Recognition of EspC by a helical minibinder

The site on EspC, an excreted virulence factor of the type VII ESX system from Amycolatopsis, posed a problem of mixed chemistry. Tryptophans, a tyrosine and aliphatic side chains lay among charged groups and glycine-rich stretches of backbone. A binder had to cover the nonpolar surface without depriving polar groups of water or a hydrogen-bonding partner.

Target sequence: MTNGFSVDVQALGKVAKAYQDASDQWVRLLKDLEGWHLGNGDLGVIGRQANVIGDYNTAVQTIIGKVQTSVTNLQAASKGLDAAAEHYQSIEDASTDGLNKMAH

Starting binder, 73 residues: DLSEIRRIVKEIVEEARSGNFDVERLLKLLKKLIKEIKKLLDDDDDDGIDFYELLFVIYALKIIKAVLKQLKQ

Co-folded model of the target and the binder:
Amino acid sequence: MTNGFSVDVQALGKVAKAYQDASDQWVRLLKDLEGWHLGNGDLGVIGRQANVIGDYNTAVQTIIGKVQTSVTNLQAASKGLDAAAEHYQSIEDASTDGLNKMAH
Amino acid sequence: DLSEIRRIVKEIVEEARSGNFDVERLLKLLKKLIKEIKKLLDDDDDDGIDFYELLFVIYALKIIKAVLKQLKQ
């Protein structure tokens, strides 16, 4: 079918699993990050200065957004690679079946 | 740039663990660190942030959180 070009179906599945595993790690981290916001009751007099707490909480919220985006992208990539692996496996199976019929 | 963030984290940890830490200096260092973190995060709008950079920023935020809580007294 393709000259000098081959697809390693197991490699596609292995990369898809790695993306899923990375996504799972990010989801666990996301749950931890959601508890990192600080209120005035968490800090002493010096730490309650509004600029420091507000800026810190904003940075935490920005990181949460970036992690959520990474989870979405990793999940989509994993699903795409799984679909590609299934597609190429089907082509390999059909090619093998065609060769067997020709031998008979 | 992770180099500046790493240097500021080191200064914060060393100052916070001294028996004679200067609260005003710690606050200045914390504000500078948060500013550098925000700058790094703003620069990655198009492609998403690098996995290594995300982990290091999260580590730096954990240090900021711990120091702010230590200033509770």

Every structure and every effect on binding described here was predicted by computation, and none was measured. The starting binder met the target mainly through its second and third helices. Each trial made one or more substitutions in the working design, the best binder up to that point, and was compared with it.

Trial 1. L41M, in the binder's second helix, scored about level with the starting design and was not kept. Leucine lay against the target's T62, I63 and K66, and methionine held these contacts while also reaching A59. The two similarly sized nonpolar side chains appeared to serve equally well.

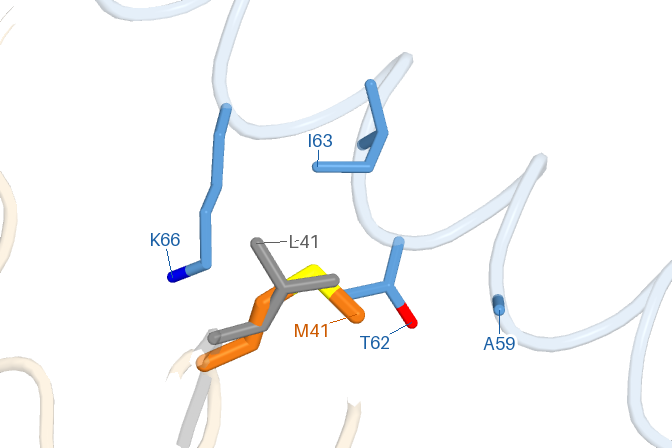
L41M beside target A59, T62, I63 and K66, with the old side chain gray, the new one orange and the target's residues blue. In every panel, a dashed line is a polar contact in that particular model; only those that persist from model to model count as bonds in the text.

Trial 2. L54M, in the third helix, was favored by the calculation and gave a new working design. Leucine had met only the target's W26, whereas methionine also reached I63 and K66. Its longer, unbranched chain probably bridged the indole ring and the neighboring target helix more fully.

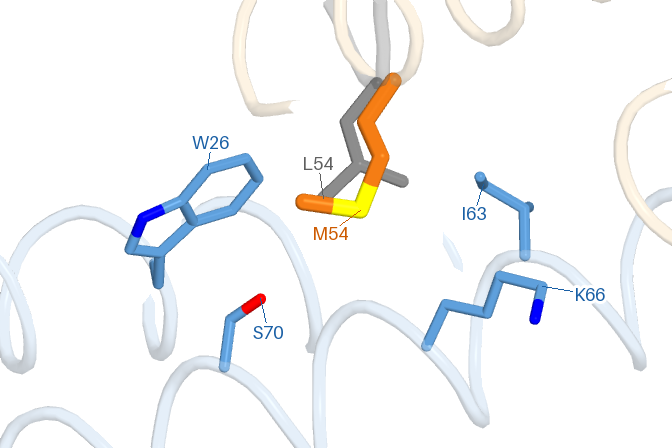
L54M with target W26, I63, K66 and S70.

Trial 3. L55R, at the next position, produced a poorer predicted binder and was dropped. Leucine had only grazed the target's W26, and arginine found no lasting partner. Binder D44 gained a salt bridge to target K66, but binder I49, L61 and L71 lost contacts. The charged side chain may have shifted the fit more widely than leucine's light contact suggested.

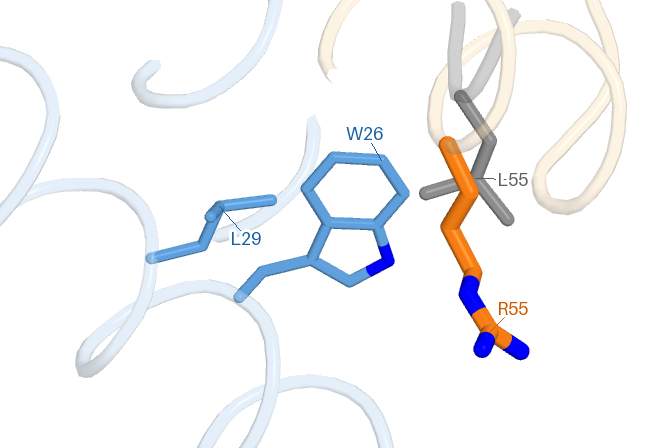
L55R with target W26 and L29.

Trial 4. I49M, in the loop before the third helix, and K65R, within that helix, together scored above the working design, and both were carried forward. Methionine kept isoleucine's contact with target K66. Arginine retained target W36 and Y56 but lost L38, while binder I58 gained W26. A guanidinium group can lie favorably against aromatic rings, but neither substitution could be credited alone.

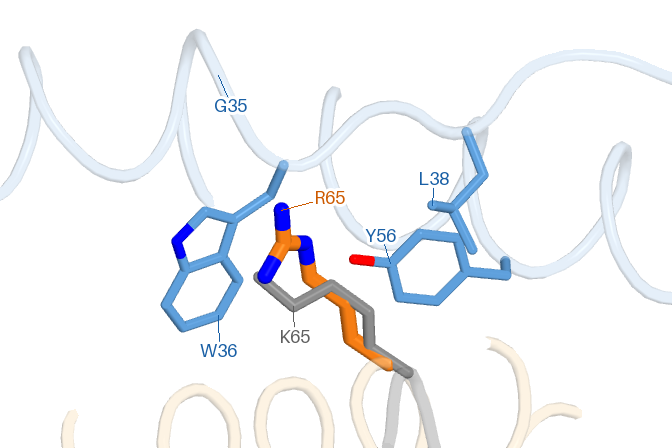
K65R with target G35, W36, L38 and Y56.

Trial 5. L41K was disfavored by the calculation, so leucine stayed. In the working design it touched target A59, T62 and K66 and made a backbone hydrogen bond to K66; lysine kept only T62. Binder I37 and K38 gained contacts, while M49, L55 and I58 lost some. Since methionine had been tolerated, the likely fault was a positive charge on a largely nonpolar patch beside the target's own lysine.

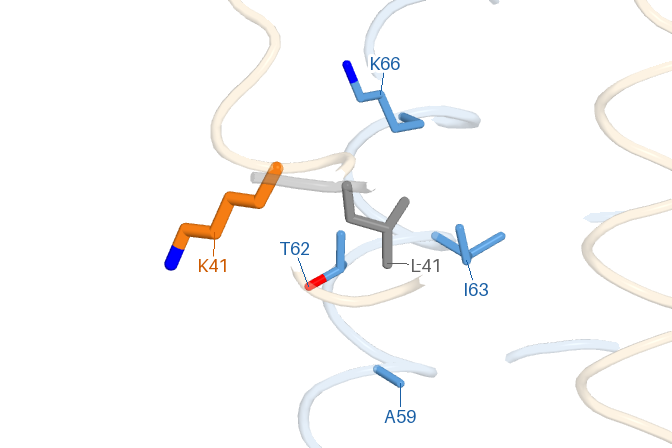
L41K with target A59, T62, I63 and K66.

Trial 6. L27F, in the second helix, left the prediction about unchanged and was not adopted. The ring extended leucine's contact with target I46 to Q49 and V52. Covering more surface here brought no evident advantage.

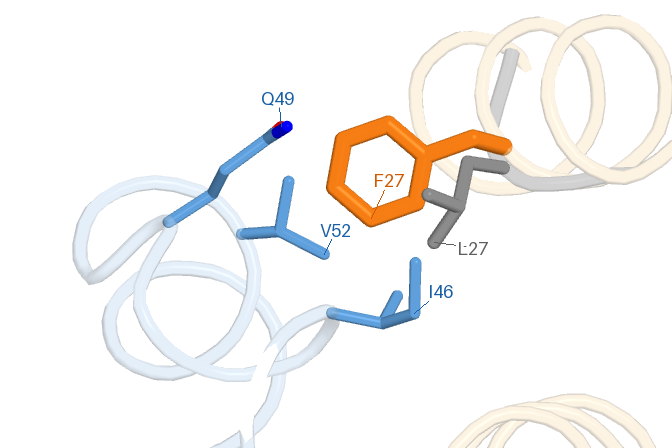
L27F with target I46, Q49 and V52.

Trial 7. V23I, a turn earlier, scored about the same as the working design and was set aside. Valine had touched target I46, but the larger isoleucine made no persistent contact, and binder I58 and L68 lost W26 and L43, respectively. The contact at position 23 seemed dispensable.

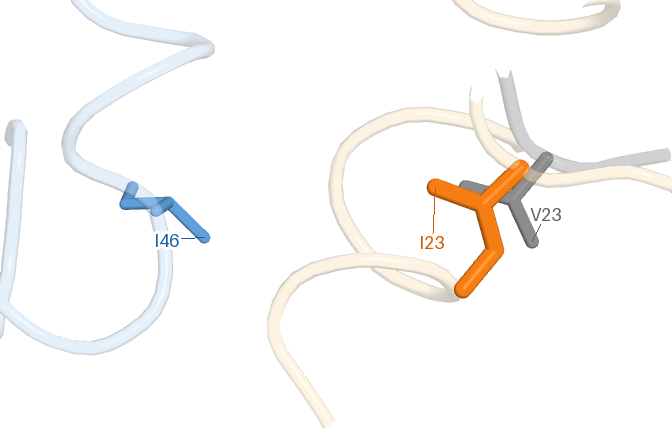
V23I with target I46.

Trial 8. I64T, in the third helix, was neither favored nor disfavored, and isoleucine remained. Both residues rested against target Y56. Threonine is also beta-branched and retains a methyl group, which may have been enough to meet the ring.

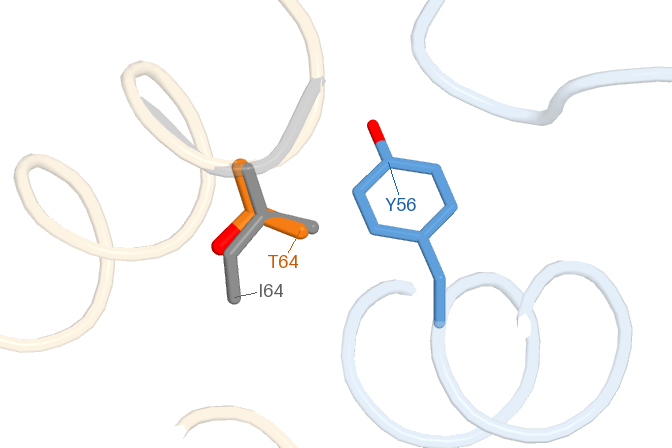
I64T with target Y56.

Trial 9. K62F with R65K, both in the third helix, gave a comparable predicted binder and was not retained. Phenylalanine took over lysine's contact with target W36, and the restored K65 added L38 to W36 and Y56. Either basic residue seemed acceptable at position 65, although opposing effects of the two substitutions could have canceled.

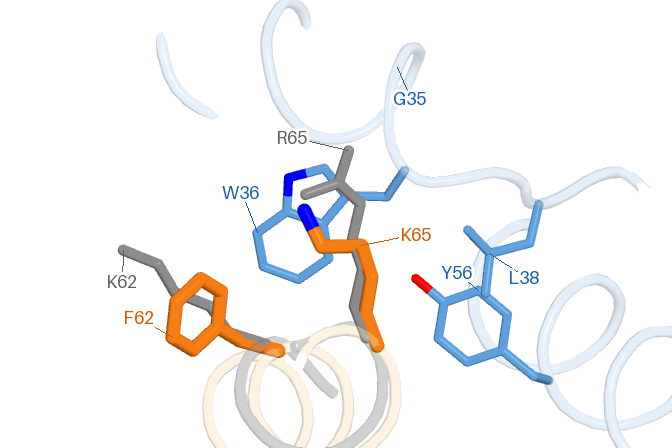
R65K and K62F with target G35, W36, L38 and Y56.

Trial 10. K31A, in the second helix, made no clear difference to the calculation and was not kept. Lysine had lain against target V52, which alanine scarcely reached. Neither the long chain nor its charge appeared to contribute much.

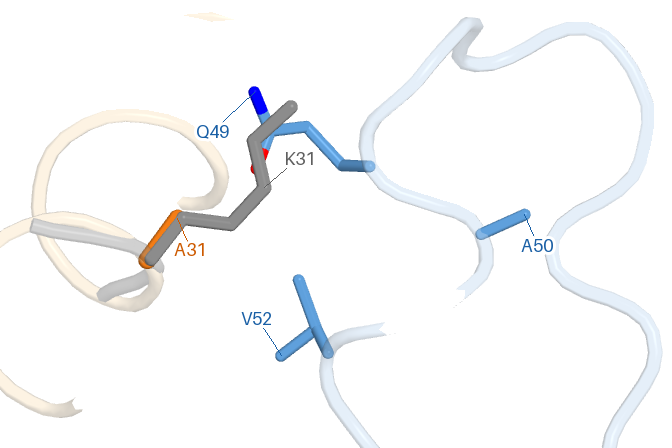
K31A with target Q49, A50 and V52.

Trial 11. I58R with L61H, in the middle of the third helix, scored far below the working design and was discarded. Isoleucine had nestled among target W26, L29, L33, W36 and I63, and leucine among W36, Y56, A59, V60 and I63. The variant could not be placed reliably on the target, so its contacts were unknown. Polar side chains were probably too costly to bury in this hydrophobic center, though the blame could not be divided between them.

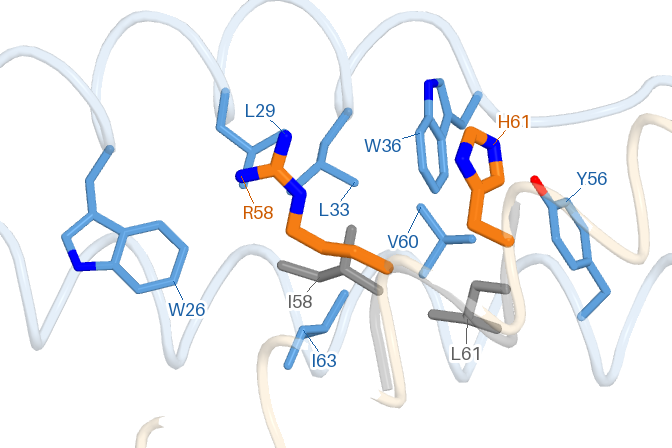
L61H and I58R, laid onto the earlier design's pose, with target W26, L29, L33, W36, Y56, V60 and I63.

Trial 12. I34L, in the second helix, combined with R65Y was a poorer predicted binder and went no further. Leucine added target V52 to isoleucine's D55 and Y56, and tyrosine added L38 to arginine's W36 and Y56. These wider contacts did not explain the decline. Either the altered branching at 34 or the loss of a flexible cation at 65 might have been responsible.

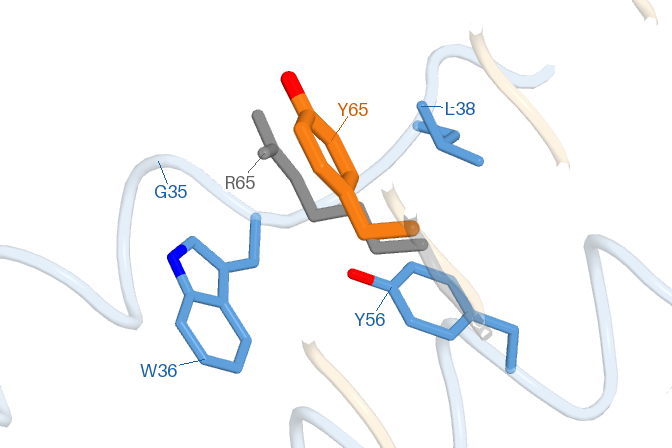
R65Y with target G35, W36, L38 and Y56.

Trial 13. L68E, late in the third helix, scored on a par with the working design and was not taken up. Leucine had touched target L38, L43, V52 and Y56. Glutamate instead met L43, hydrogen-bonded to its backbone and lay against the like-charged D42. Binder K72 gained a salt bridge to D42, while binder K38 lost its own to D55. Polar gains may have offset the repulsion and lost packing.

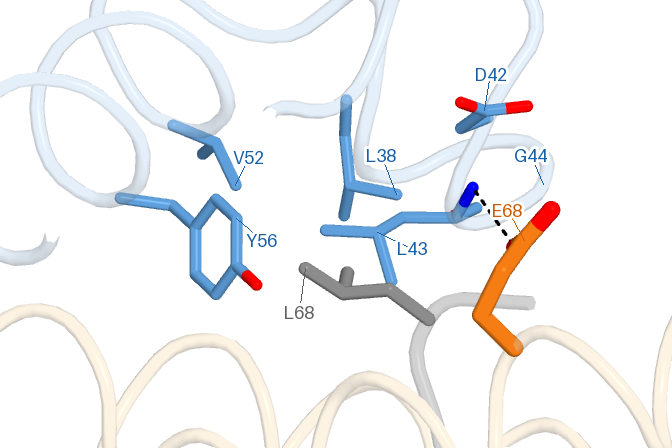
L68E with target L38, D42, L43, G44, V52 and Y56.

Trial 14. F51N, near the start of the third helix, yielded a better predicted binder, which became the working design. Asparagine touched target W26, as phenylalanine had. Elsewhere, binder R65 gained a hydrogen bond to the W36 backbone, and binder L27 and I34 gained A50 and V52, while I58, L68 and K72 lost contacts. The smaller residue may have let the binder settle differently, but the local contact did not explain the gain.

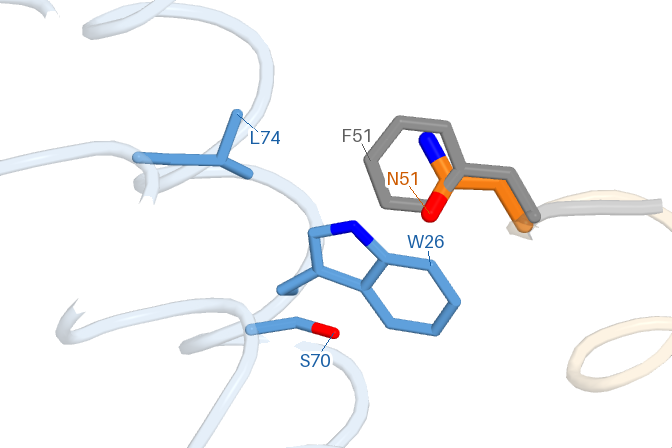
F51N with target W26, S70 and L74.

Trial 15. K72M, in the binder's tail, left the predicted binding much as it was, and lysine stayed. Lysine had only brushed target D42 and G44, whereas methionine lay against D42, L43 and I53. Binder L68, however, lost its backbone hydrogen bonds to target G44 and G47, perhaps canceling any benefit.

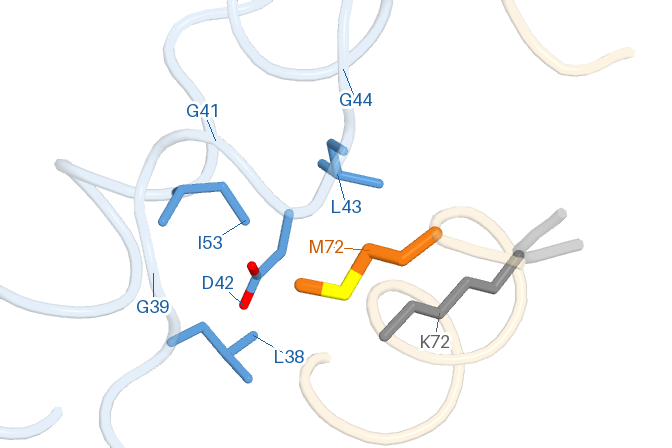
K72M with target L38, G39, G41, D42, L43, G44 and I53.

Trial 16. V23P scored roughly even with the working design and was not carried forward. Valine now just reached target Q49, and proline just reached I46; binder L68 and Q70 each lost a contact. Proline was presumably tolerated because the position was peripheral and near the start of its helix.

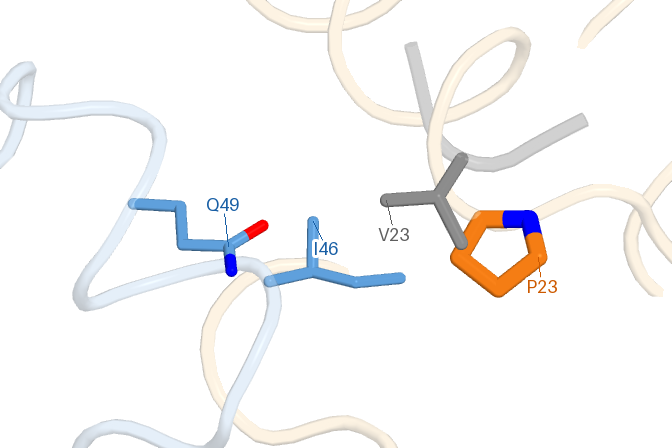
V23P with target I46 and Q49.

Trial 17. L26V, in the second helix, drew no clear preference from the calculation, so leucine remained. The shorter valine lost leucine's contact with target I46, which binder V67 gained and Q70 gave up. No particular side chain seemed essential for covering I46.

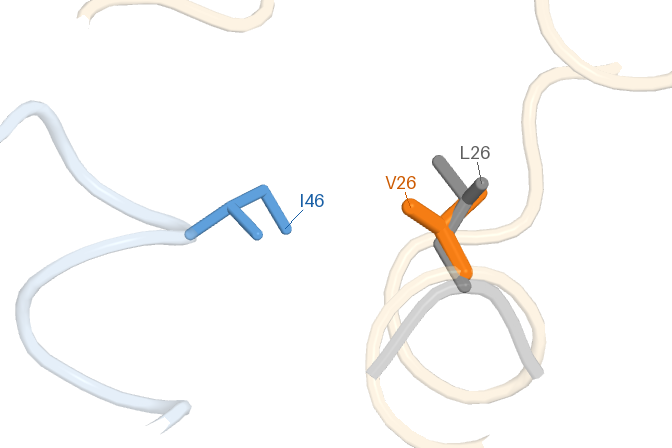
L26V with target I46.

Trial 18. R65I was strongly disfavored by the calculation and was rejected. Arginine had spanned target W36, L38 and Y56 and hydrogen-bonded to the W36 backbone; isoleucine kept only L38. Binder L68 and K72 gained contacts, but L27, I34 and L61 lost some. The short, branched side chain probably lacked both the reach and the polar tip that this site favored.

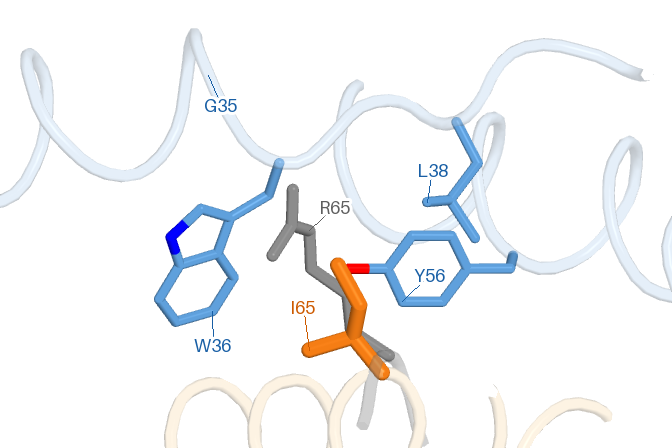
R65I with target G35, W36, L38 and Y56.

The best design overall came from trial 14 and carried I49M, F51N, L54M and K65R. It scored far above the starting binder, and its interface was predicted with confidence.

Final sequence: DLSEIRRIVKEIVEEARSGNFDVERLLKLLKKLIKEIKKLLDDDDDDGMDNYEMLFVIYALKIIRAVLKQLKQ

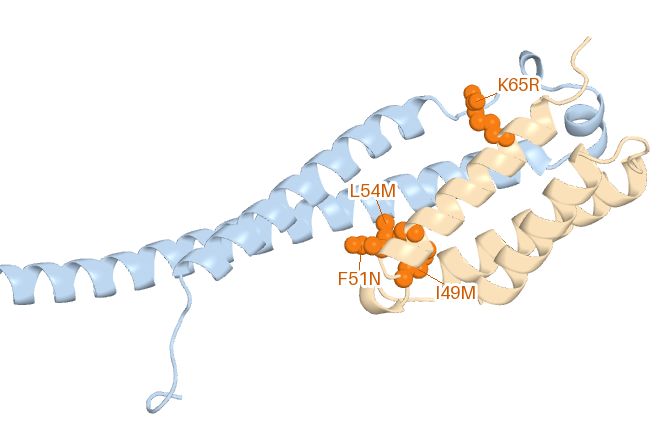
The final complex, with the target pale blue, the binder pale orange and the side chains that differ from the start as orange spheres.

For this target, the predictions favored a nonpolar center, with binder I58 and L61 filling the surface lined by target L29, L33, W36, Y56, V60 and I63. Around it they favored methionine at binder position 54, reaching from target W26 to K66, leucine or methionine at 41, leucine over arginine at 55 and asparagine over phenylalanine at 51. Position 65 was best served by a long basic side chain across target W36 and Y56, with arginine also bonding to the backbone. Binder I34 and the salt bridge from K38 to target D55 completed the modeled interface, though neither was tested alone. Positions 23, 26, 27, 31, 64, 68 and 72 accepted the substitutions tried without clear gain. The changes to avoid, by these predictions, were positive charge at 41 or 55, polar residues at 58 and 61 together, isoleucine at 65, and the pairing of I34L with R65Y.